A methionine on one of the target's helices is the landmark of this site, its greasy side chain lying among other nonpolar residues with charged groups around the edge. The target is an Asp23/Gls24 family envelope stress response protein from Shuttleworthia, possibly a single domain of it, and the binder is a nanobody. Every structure and binding effect described here is computed, not measured.

Target sequence: MAENHFAINEGVNVANDVFSIIAGLAACEVDGVSSLGGNLDAGSISKTTSSKLSRSVRLVRADDNTLRVAIIINLEFGYEIPKVCAQVQDRIKTTVENMTGLKVSEVNVRVEGVRLS

Starting nanobody, numbered sequentially along the chain: QVQLVESGGGLVQAGGSLRLSCAASGSTFRLAIMGWYRQAPGKQRDFLAVILDSGNTAYADSVKGRFTISRDNAKNTAYLQMNSLKVEDTAVYYCAADPTVSVGYDYWGQGTQVTVSS

Modelled complex:
Amino acid sequence: MAENHFAINEGVNVANDVFSIIAGLAACEVDGVSSLGGNLDAGSISKTTSSKLSRSVRLVRADDNTLRVAIIINLEFGYEIPKVCAQVQDRIKTTVENMTGLKVSEVNVRVEGVRLS
Amino acid sequence: QVQLVESGGGLVQAGGSLRLSCAASGSTFRLAIMGWYRQAPGKQRDFLAVILDSGNTAYADSVKGRFTISRDNAKNTAYLQMNSLKVEDTAVYYCAADPTVSVGYDYWGQGTQVTVSS
């Protein structure tokens, strides 16, 4: 059984909300992302509870100063899903690494739904 | 136009303390994120601490317990309290800030020198 995949409901969440907030906001900056899972939009991410945020963003700290990130997103209609997901992975990795100095080894992106305009 | 101005740097003996300030001038809106970095000669710029406008903070492992970041949202000012300073803390300290959380920080200060003597 391959256990290289990291899903939002696996692993121990990192207790620091700041990293989760940064990852969530970075995802919402990508064209084609309408919200995080549970329709948590960009304006709400920094204001929501840790419990609500953890339903859509989870960070697990690995042994060597690296993070594994799992995130659930909703997309706007009319975007190519694989392209948007790749852009989300890159944006989260770049933003988290630039703003925290930690390395990101994996970003697992799951699409919950697509918003009709 | 936002400018970040650091202050409070200087020369201090090992074991001493300094408090750095980073004031954002020209801003009429709240900065979503402010952070502190440092760069010693010949080294990469290192992350130290970050604070969100909500007050949530995170720290690099190397300074956790010795450094405390805080902010005054009304003044758009961040602070870095540095205790138990060591010679290896000698560096130029930079403030960074962003009005949103995007790819990286839009604004950087010019830096303030901190020198810790043995």

That methionine is the target's Met99. The binder's Ile33, Val101 and Tyr105 gather around it, and framework Tyr37 hydrogen-bonds to its backbone. CDR2 covers the target's Val18, Phe19 and Ile21, while framework Asp61 forms a salt bridge with the target's Arg61.

With Ser54Thr + Thr57Ala + Val103Arg, the modelled interface improves. In CDR3, Val103 only rests against the target's Arg91, whereas arginine also lies along Thr94 and reaches Asp90 for a salt bridge. That plausibly outweighs the like charge of Arg91 and the backbone hydrogen bond to the target's Asn16 lost at position 57, though no change is isolated. This candidate becomes the current lead.

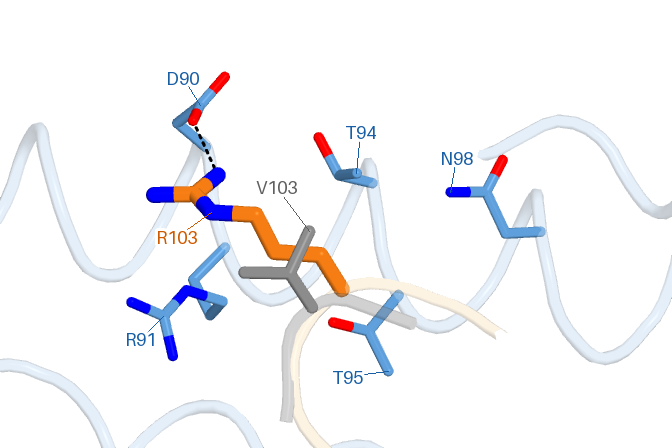
Val103Arg beside the target's Asp90, Arg91 and Thr94, with the old side chain gray, the new one orange and target residues blue. Each close-up shows one of several predicted models, with close polar atoms joined by dashes; the text counts only contacts that most of the models share.

Arg103Val + Tyr105Phe reduces predicted binding. Valine gives up the target's Asp90 and Thr94, while phenylalanine meets Met99 just as tyrosine does. The lost arginine contacts are the likelier cause, and the lead stays.

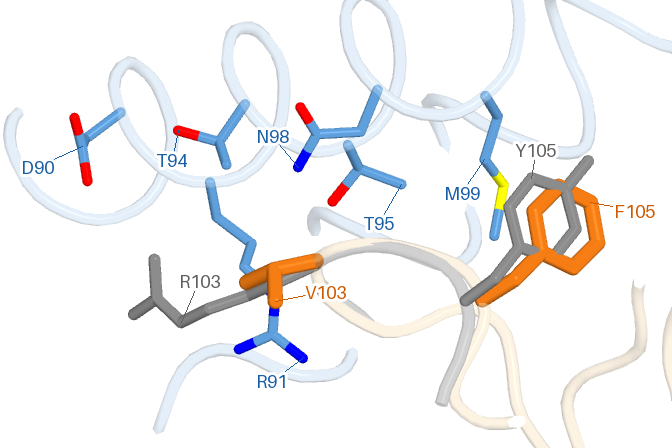
Arg103Val + Tyr105Phe with the target's Asp90, Arg91, Thr94 and Met99.

Gly104Asn + Tyr105Pro is predicted to be damaging. Asparagine finds a hydrogen bond to the target's Asp17, but in a displaced binding mode. Proline does not replace the ring against Met99, and the binder's Ile33 and Tyr37 lose that residue too.

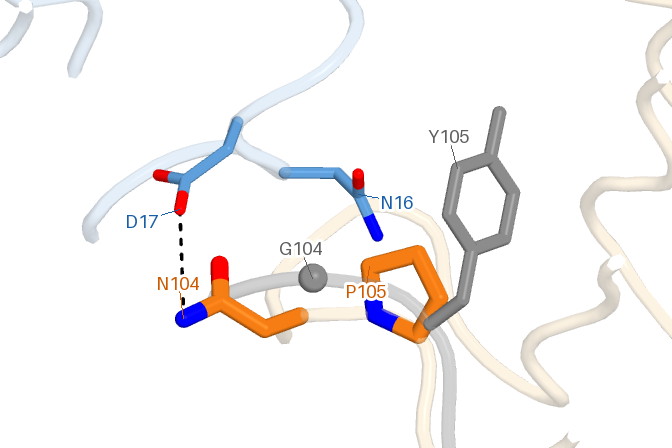
Gly104Asn + Tyr105Pro near the target's Asn16 and Asp17, with the old binder laid onto the new pose.

The modelled interface deteriorates with Thr54Leu + Ser102Tyr + Arg103Gln. Tyrosine gains contact with the target's Glu29, but neutral glutamine cannot keep the Asp90 salt bridge and only grazes Arg91. The binder moves, taking Val101 off the target's Ile22, while position 54 remains peripheral.

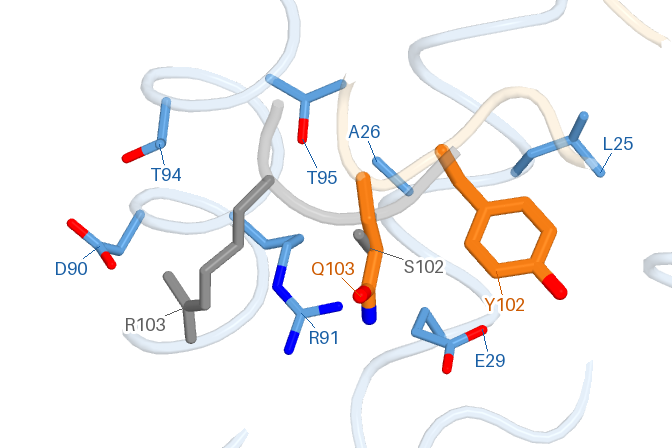
Ser102Tyr + Arg103Gln among the target's Glu29, Asp90, Arg91 and Thr95.

For Ile33Val + Leu52Val + Arg103Tyr, predicted binding is sharply reduced. No reliable complex emerges, so only the old contacts offer clues. The valines shorten side chains that cover the target's Val18, Ile21, Ile22 and Met99, and tyrosine removes the charge facing Asp90.

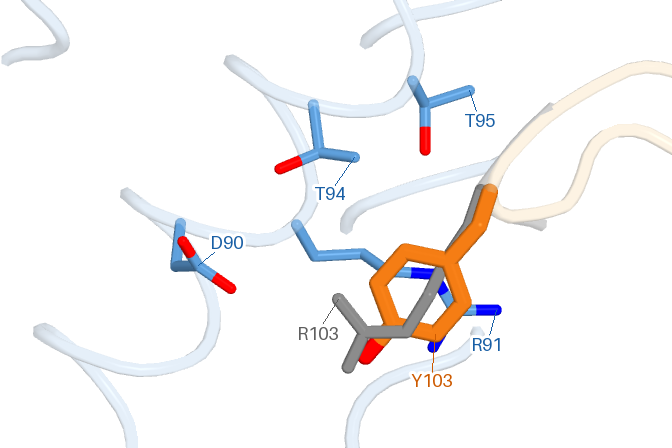
Arg103Tyr with the target's Asp90, Arg91, Thr94 and Thr95.

Thr54Ile + Ser102Tyr is predicted to be severely damaging, and the binder cannot be placed with confidence. Thr54 only skims the target's Ser46, while Ser102 bonds to Thr95 through its backbone. A bulky ring may suit that close approach poorly, though the isoleucine could also contribute.

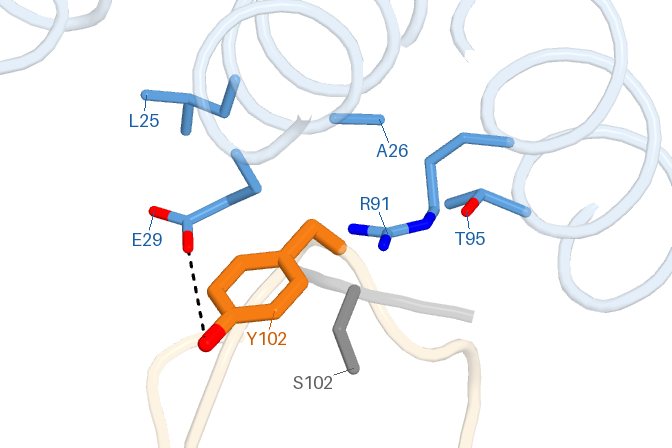
Ser102Tyr near the target's Leu25, Glu29 and Thr95.

Val50Met + Asn56Gln + Val101Glu greatly reduces predicted binding and leaves no trustworthy model. Val101 sits among the target's Ile22, Leu25 and Met99, where burying a carboxylate should be costly. The CDR2 changes replace residues with only light contacts, and their share is unknown.

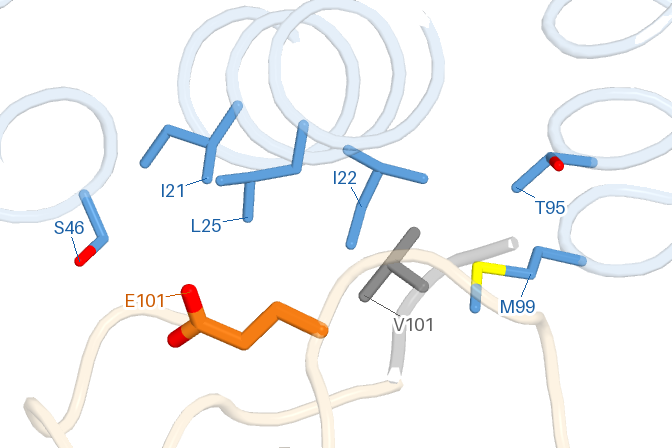
Val101Glu with the target's Ile22, Leu25 and Met99.

Asn56Lys + Ser102Gly is predicted to be advantageous. Where asparagine merely brushes the target, lysine stretches along Ile21, forms a salt bridge with Asp17 and hydrogen-bonds to the backbones of Ser46 and Thr48. Glycine keeps the backbone bond to Thr95, which needs no side chain. The binder resettles, easing Arg103 off the target's Arg91, and both changes enter the current lead.

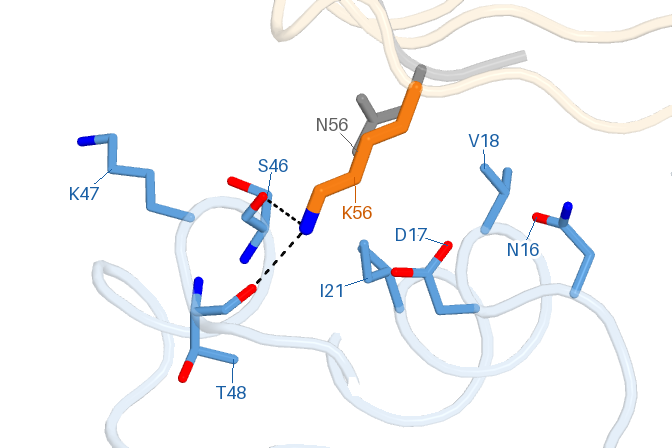
Asn56Lys among the target's Asp17, Ile21, Ser46 and Thr48.

Predicted binding is reduced by Ile33Val + Ala57Arg + Tyr105Lys. Valine no longer reaches the target's Ile22, and lysine abandons Met99. Arginine finds no partner and forfeits the backbone bond to Asn16 that Ala57 makes in this lead. As the binder shifts, Gly102 also releases the target's Thr95.

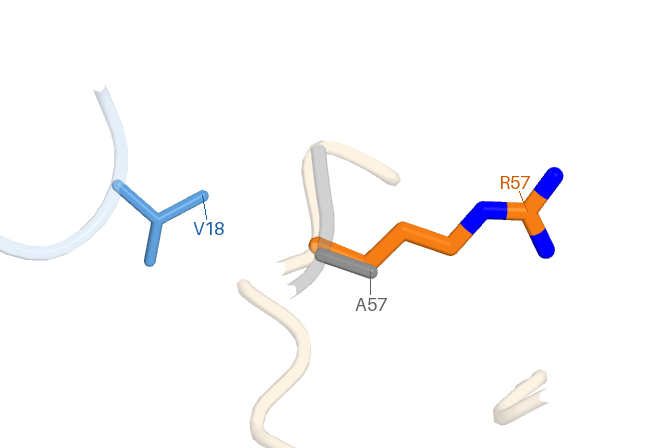
Ala57Arg beside the target's Val18.

With Thr54Gln + Val101Pro, the modelled interface deteriorates. Glutamine stays as marginal to the target's Ser46 as threonine. Proline keeps Leu25 but loses Ile22 in an altered pose, suggesting that valine fills this nonpolar patch better.

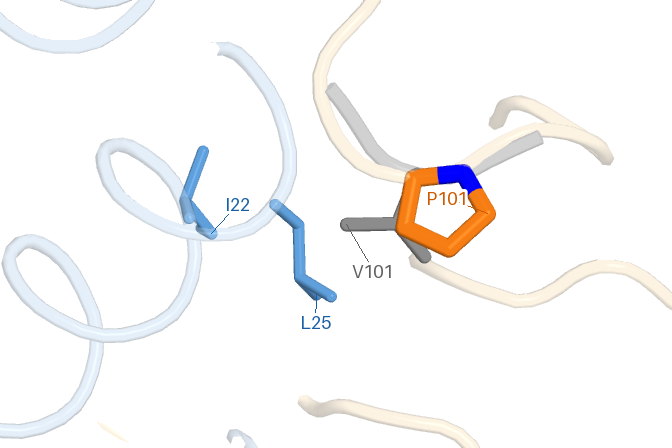
Val101Pro against the target's Ile22 and Leu25.

Ala58Gln + Val101Lys + Gly104Tyr is predicted to be highly damaging. Glutamine adds a hydrogen bond to the backbone of the target's Phe19, but lysine gives up the close fit against Ile22 and Leu25, and tyrosine finds no lasting partner. The binder shifts and loses its bond to Thr95. A charge at position 101 is again a plausible culprit.

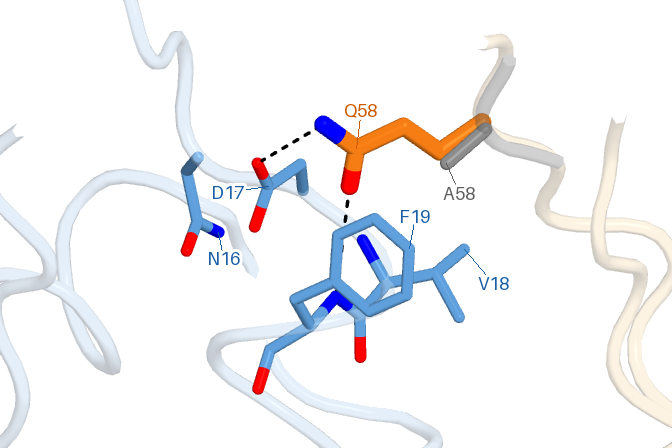
Ala58Gln with the target's Asn16, Val18 and Phe19.

Under Val50Asp + Thr54Lys, predicted binding falls steeply, with no dependable placement of the binder. Val50 lies at the edge of the target's Val18 and Phe19, a poor setting for an acid. Lysine replaces a peripheral threonine, and the two effects cannot be separated.

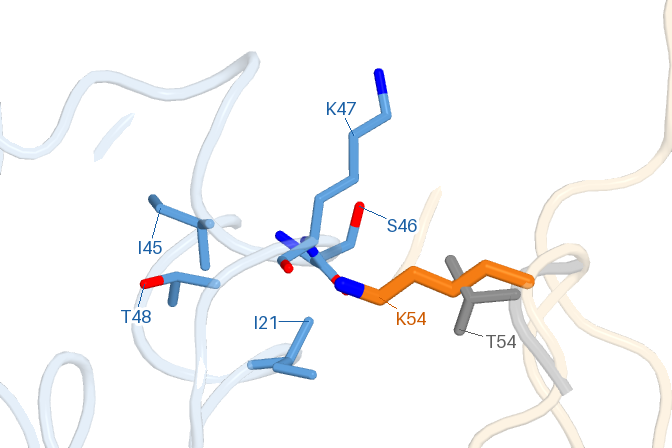
Thr54Lys near the target's Ile21, Ser46 and Thr48, with the variant laid onto the earlier design's pose.

Ile33Phe + Gly104Ile makes the modelled interface deteriorate. Phenylalanine keeps the target's Met99 but misses Ile22, and the new contact between Ile104 and the target's Asn98 apparently does not compensate. Losing glycine may also restrict the loop.

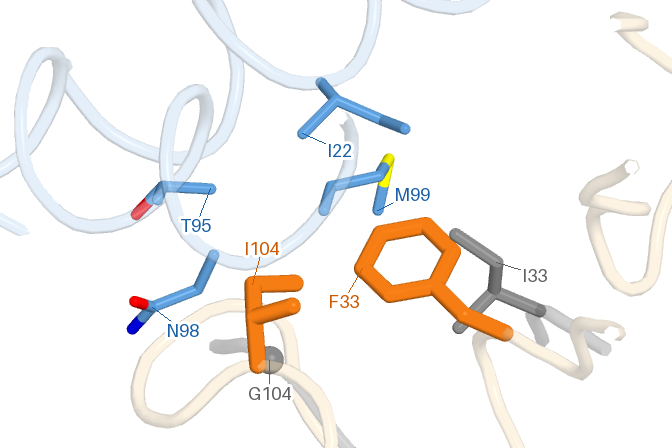
Ile33Phe + Gly104Ile with the target's Ile22, Asn98 and Met99.

With Asp98Gly + Tyr105Phe, predicted binding is greatly improved, and the current lead takes both changes. The contacts at these positions do not explain it: the binder's residue 98 has no steady partner before or after, and either ring rests on the target's Met99. Glycine may let CDR3 settle differently, or removing a charge and a hydroxyl may make burial easier.

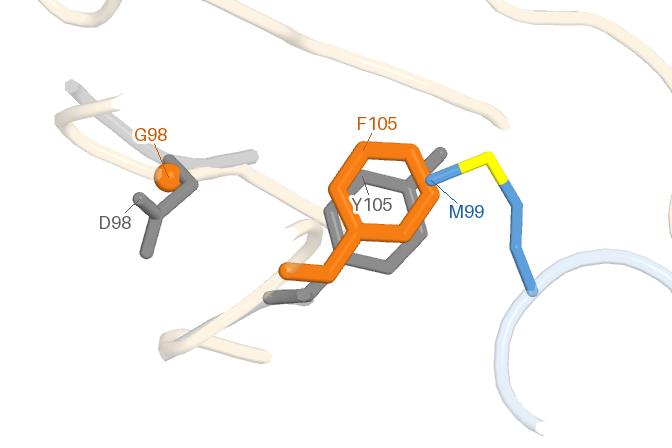
Asp98Gly + Tyr105Phe beside the target's Met99.

Ala32Leu + Pro99Leu causes a large deterioration in the modelled interface. Neither position holds on to the target, before or after. Elsewhere the binder gains some nonpolar contact, while Arg103 loses a salt bridge it makes with the target's Glu29 in this lead. The cause is unclear, but the binder's Pro99 may help shape CDR3.

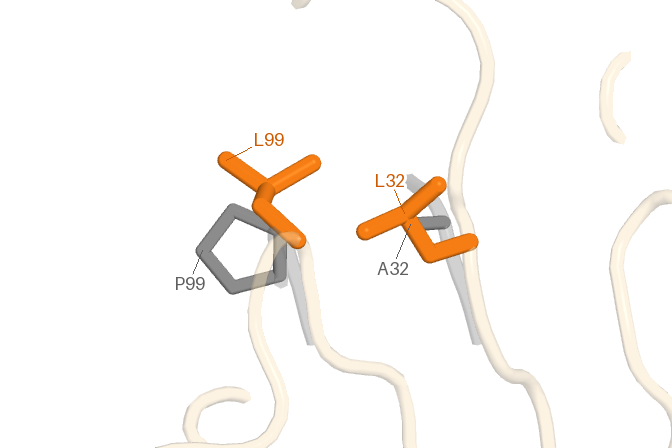
Ala32Leu + Pro99Leu, with no target residue close enough to be drawn.

Lys56Asp + Gly102Thr is predicted to be strongly damaging. Aspartate loses the lysine's bonds to the target's Asp17, Ser46 and Thr48, and puts a negative charge on a side that already has one. Threonine gains Leu25 and Glu29 but drops the backbone bond to Thr95. The binder's Ile33 also leaves Ile22, and Arg103 leaves Glu29.

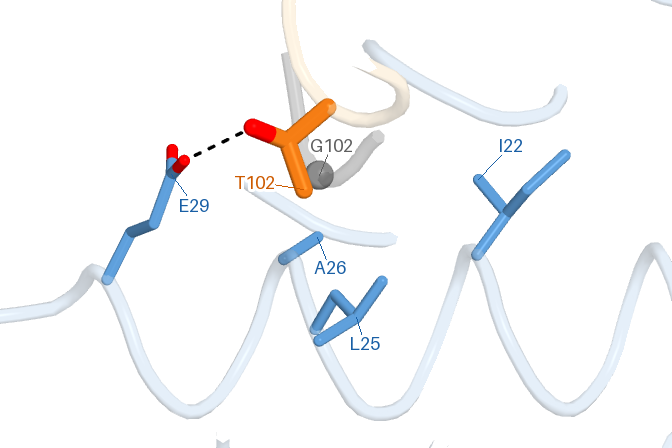
Gly102Thr with the target's Ile22, Leu25 and Glu29.

Predicted binding is improved with Phe29Ser + Ala32Leu + Ile33Met, and the candidate is kept. Leu32 now reaches the target's Leu25, Met33 trades Ile22 for Met99, and Ser29 stays clear of the interface. The binder's Leu52 takes up Ile22, while Val50 and Val101 gain Phe19 and Ala26, so broader nonpolar coverage is a reasonable explanation. Both Ala32Leu and the loss of the Glu29 salt bridge recur here, which points toward Pro99Leu as the earlier problem.

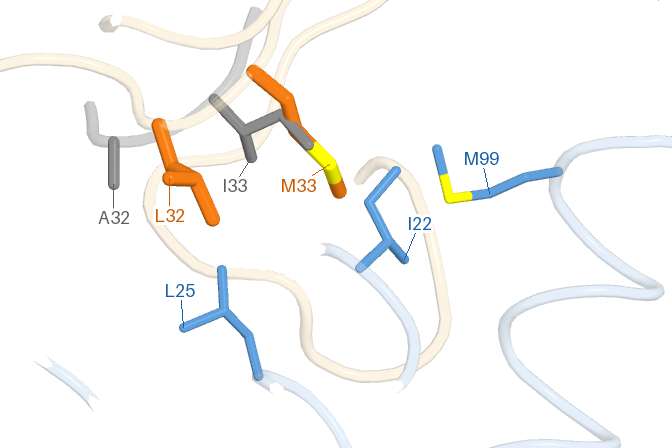
Ala32Leu + Ile33Met with the target's Ile22, Leu25 and Met99.

This is the best design overall, with a confidently modelled interface and predicted binding far better than the start. It carries Phe29Ser + Ala32Leu + Ile33Met + Ser54Thr + Asn56Lys + Thr57Ala + Asp98Gly + Ser102Gly + Val103Arg + Tyr105Phe.

Final sequence: QVQLVESGGGLVQAGGSLRLSCAASGSTSRLLMMGWYRQAPGKQRDFLAVILDTGKAAYADSVKGRFTISRDNAKNTAYLQMNSLKVEDTAVYYCAAGPTVGRGFDYWGQGTQVTVSS

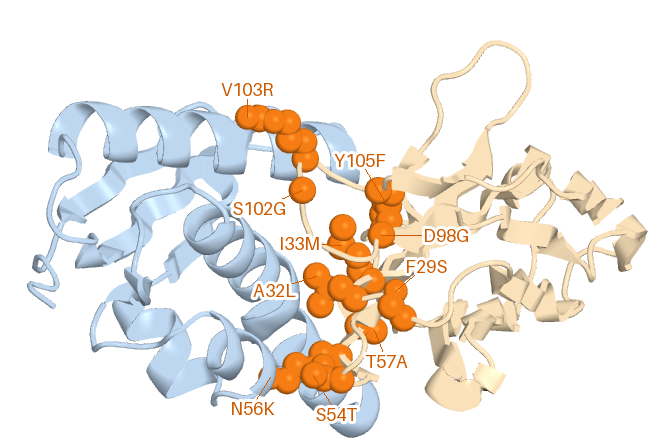
The final complex, with the target pale blue, the binder pale orange and side chains that differ from the start as orange spheres.

The predictions favor a nonpolar centre with charged anchors at its edges. The target's Met99 is best enclosed by the binder's Met33, Tyr37 and Phe105. Its Val18, Phe19, Ile21, Ile22 and Leu25 suit the aliphatic Leu32, Val50, Leu52, Ala58 and Val101, along with framework Phe47. At the rim, the models prefer long basic side chains, Lys56 for the target's Asp17 and Arg103 for its Asp90, while Asp61 pairs with the target's Arg61. In CDR3 they favor glycine at 98, 102 and 104 and proline at 99, with the backbone free to bond to the target's Glu29, Thr95 and Asn98.

Since every candidate combines changes, the cautions are inferences. The predictions argue against charges at binder positions 50 and 101, an acid at 56, shortening 33 to valine, bulk at 102 or 104, and giving up the arginine at 103 or the ring at 105.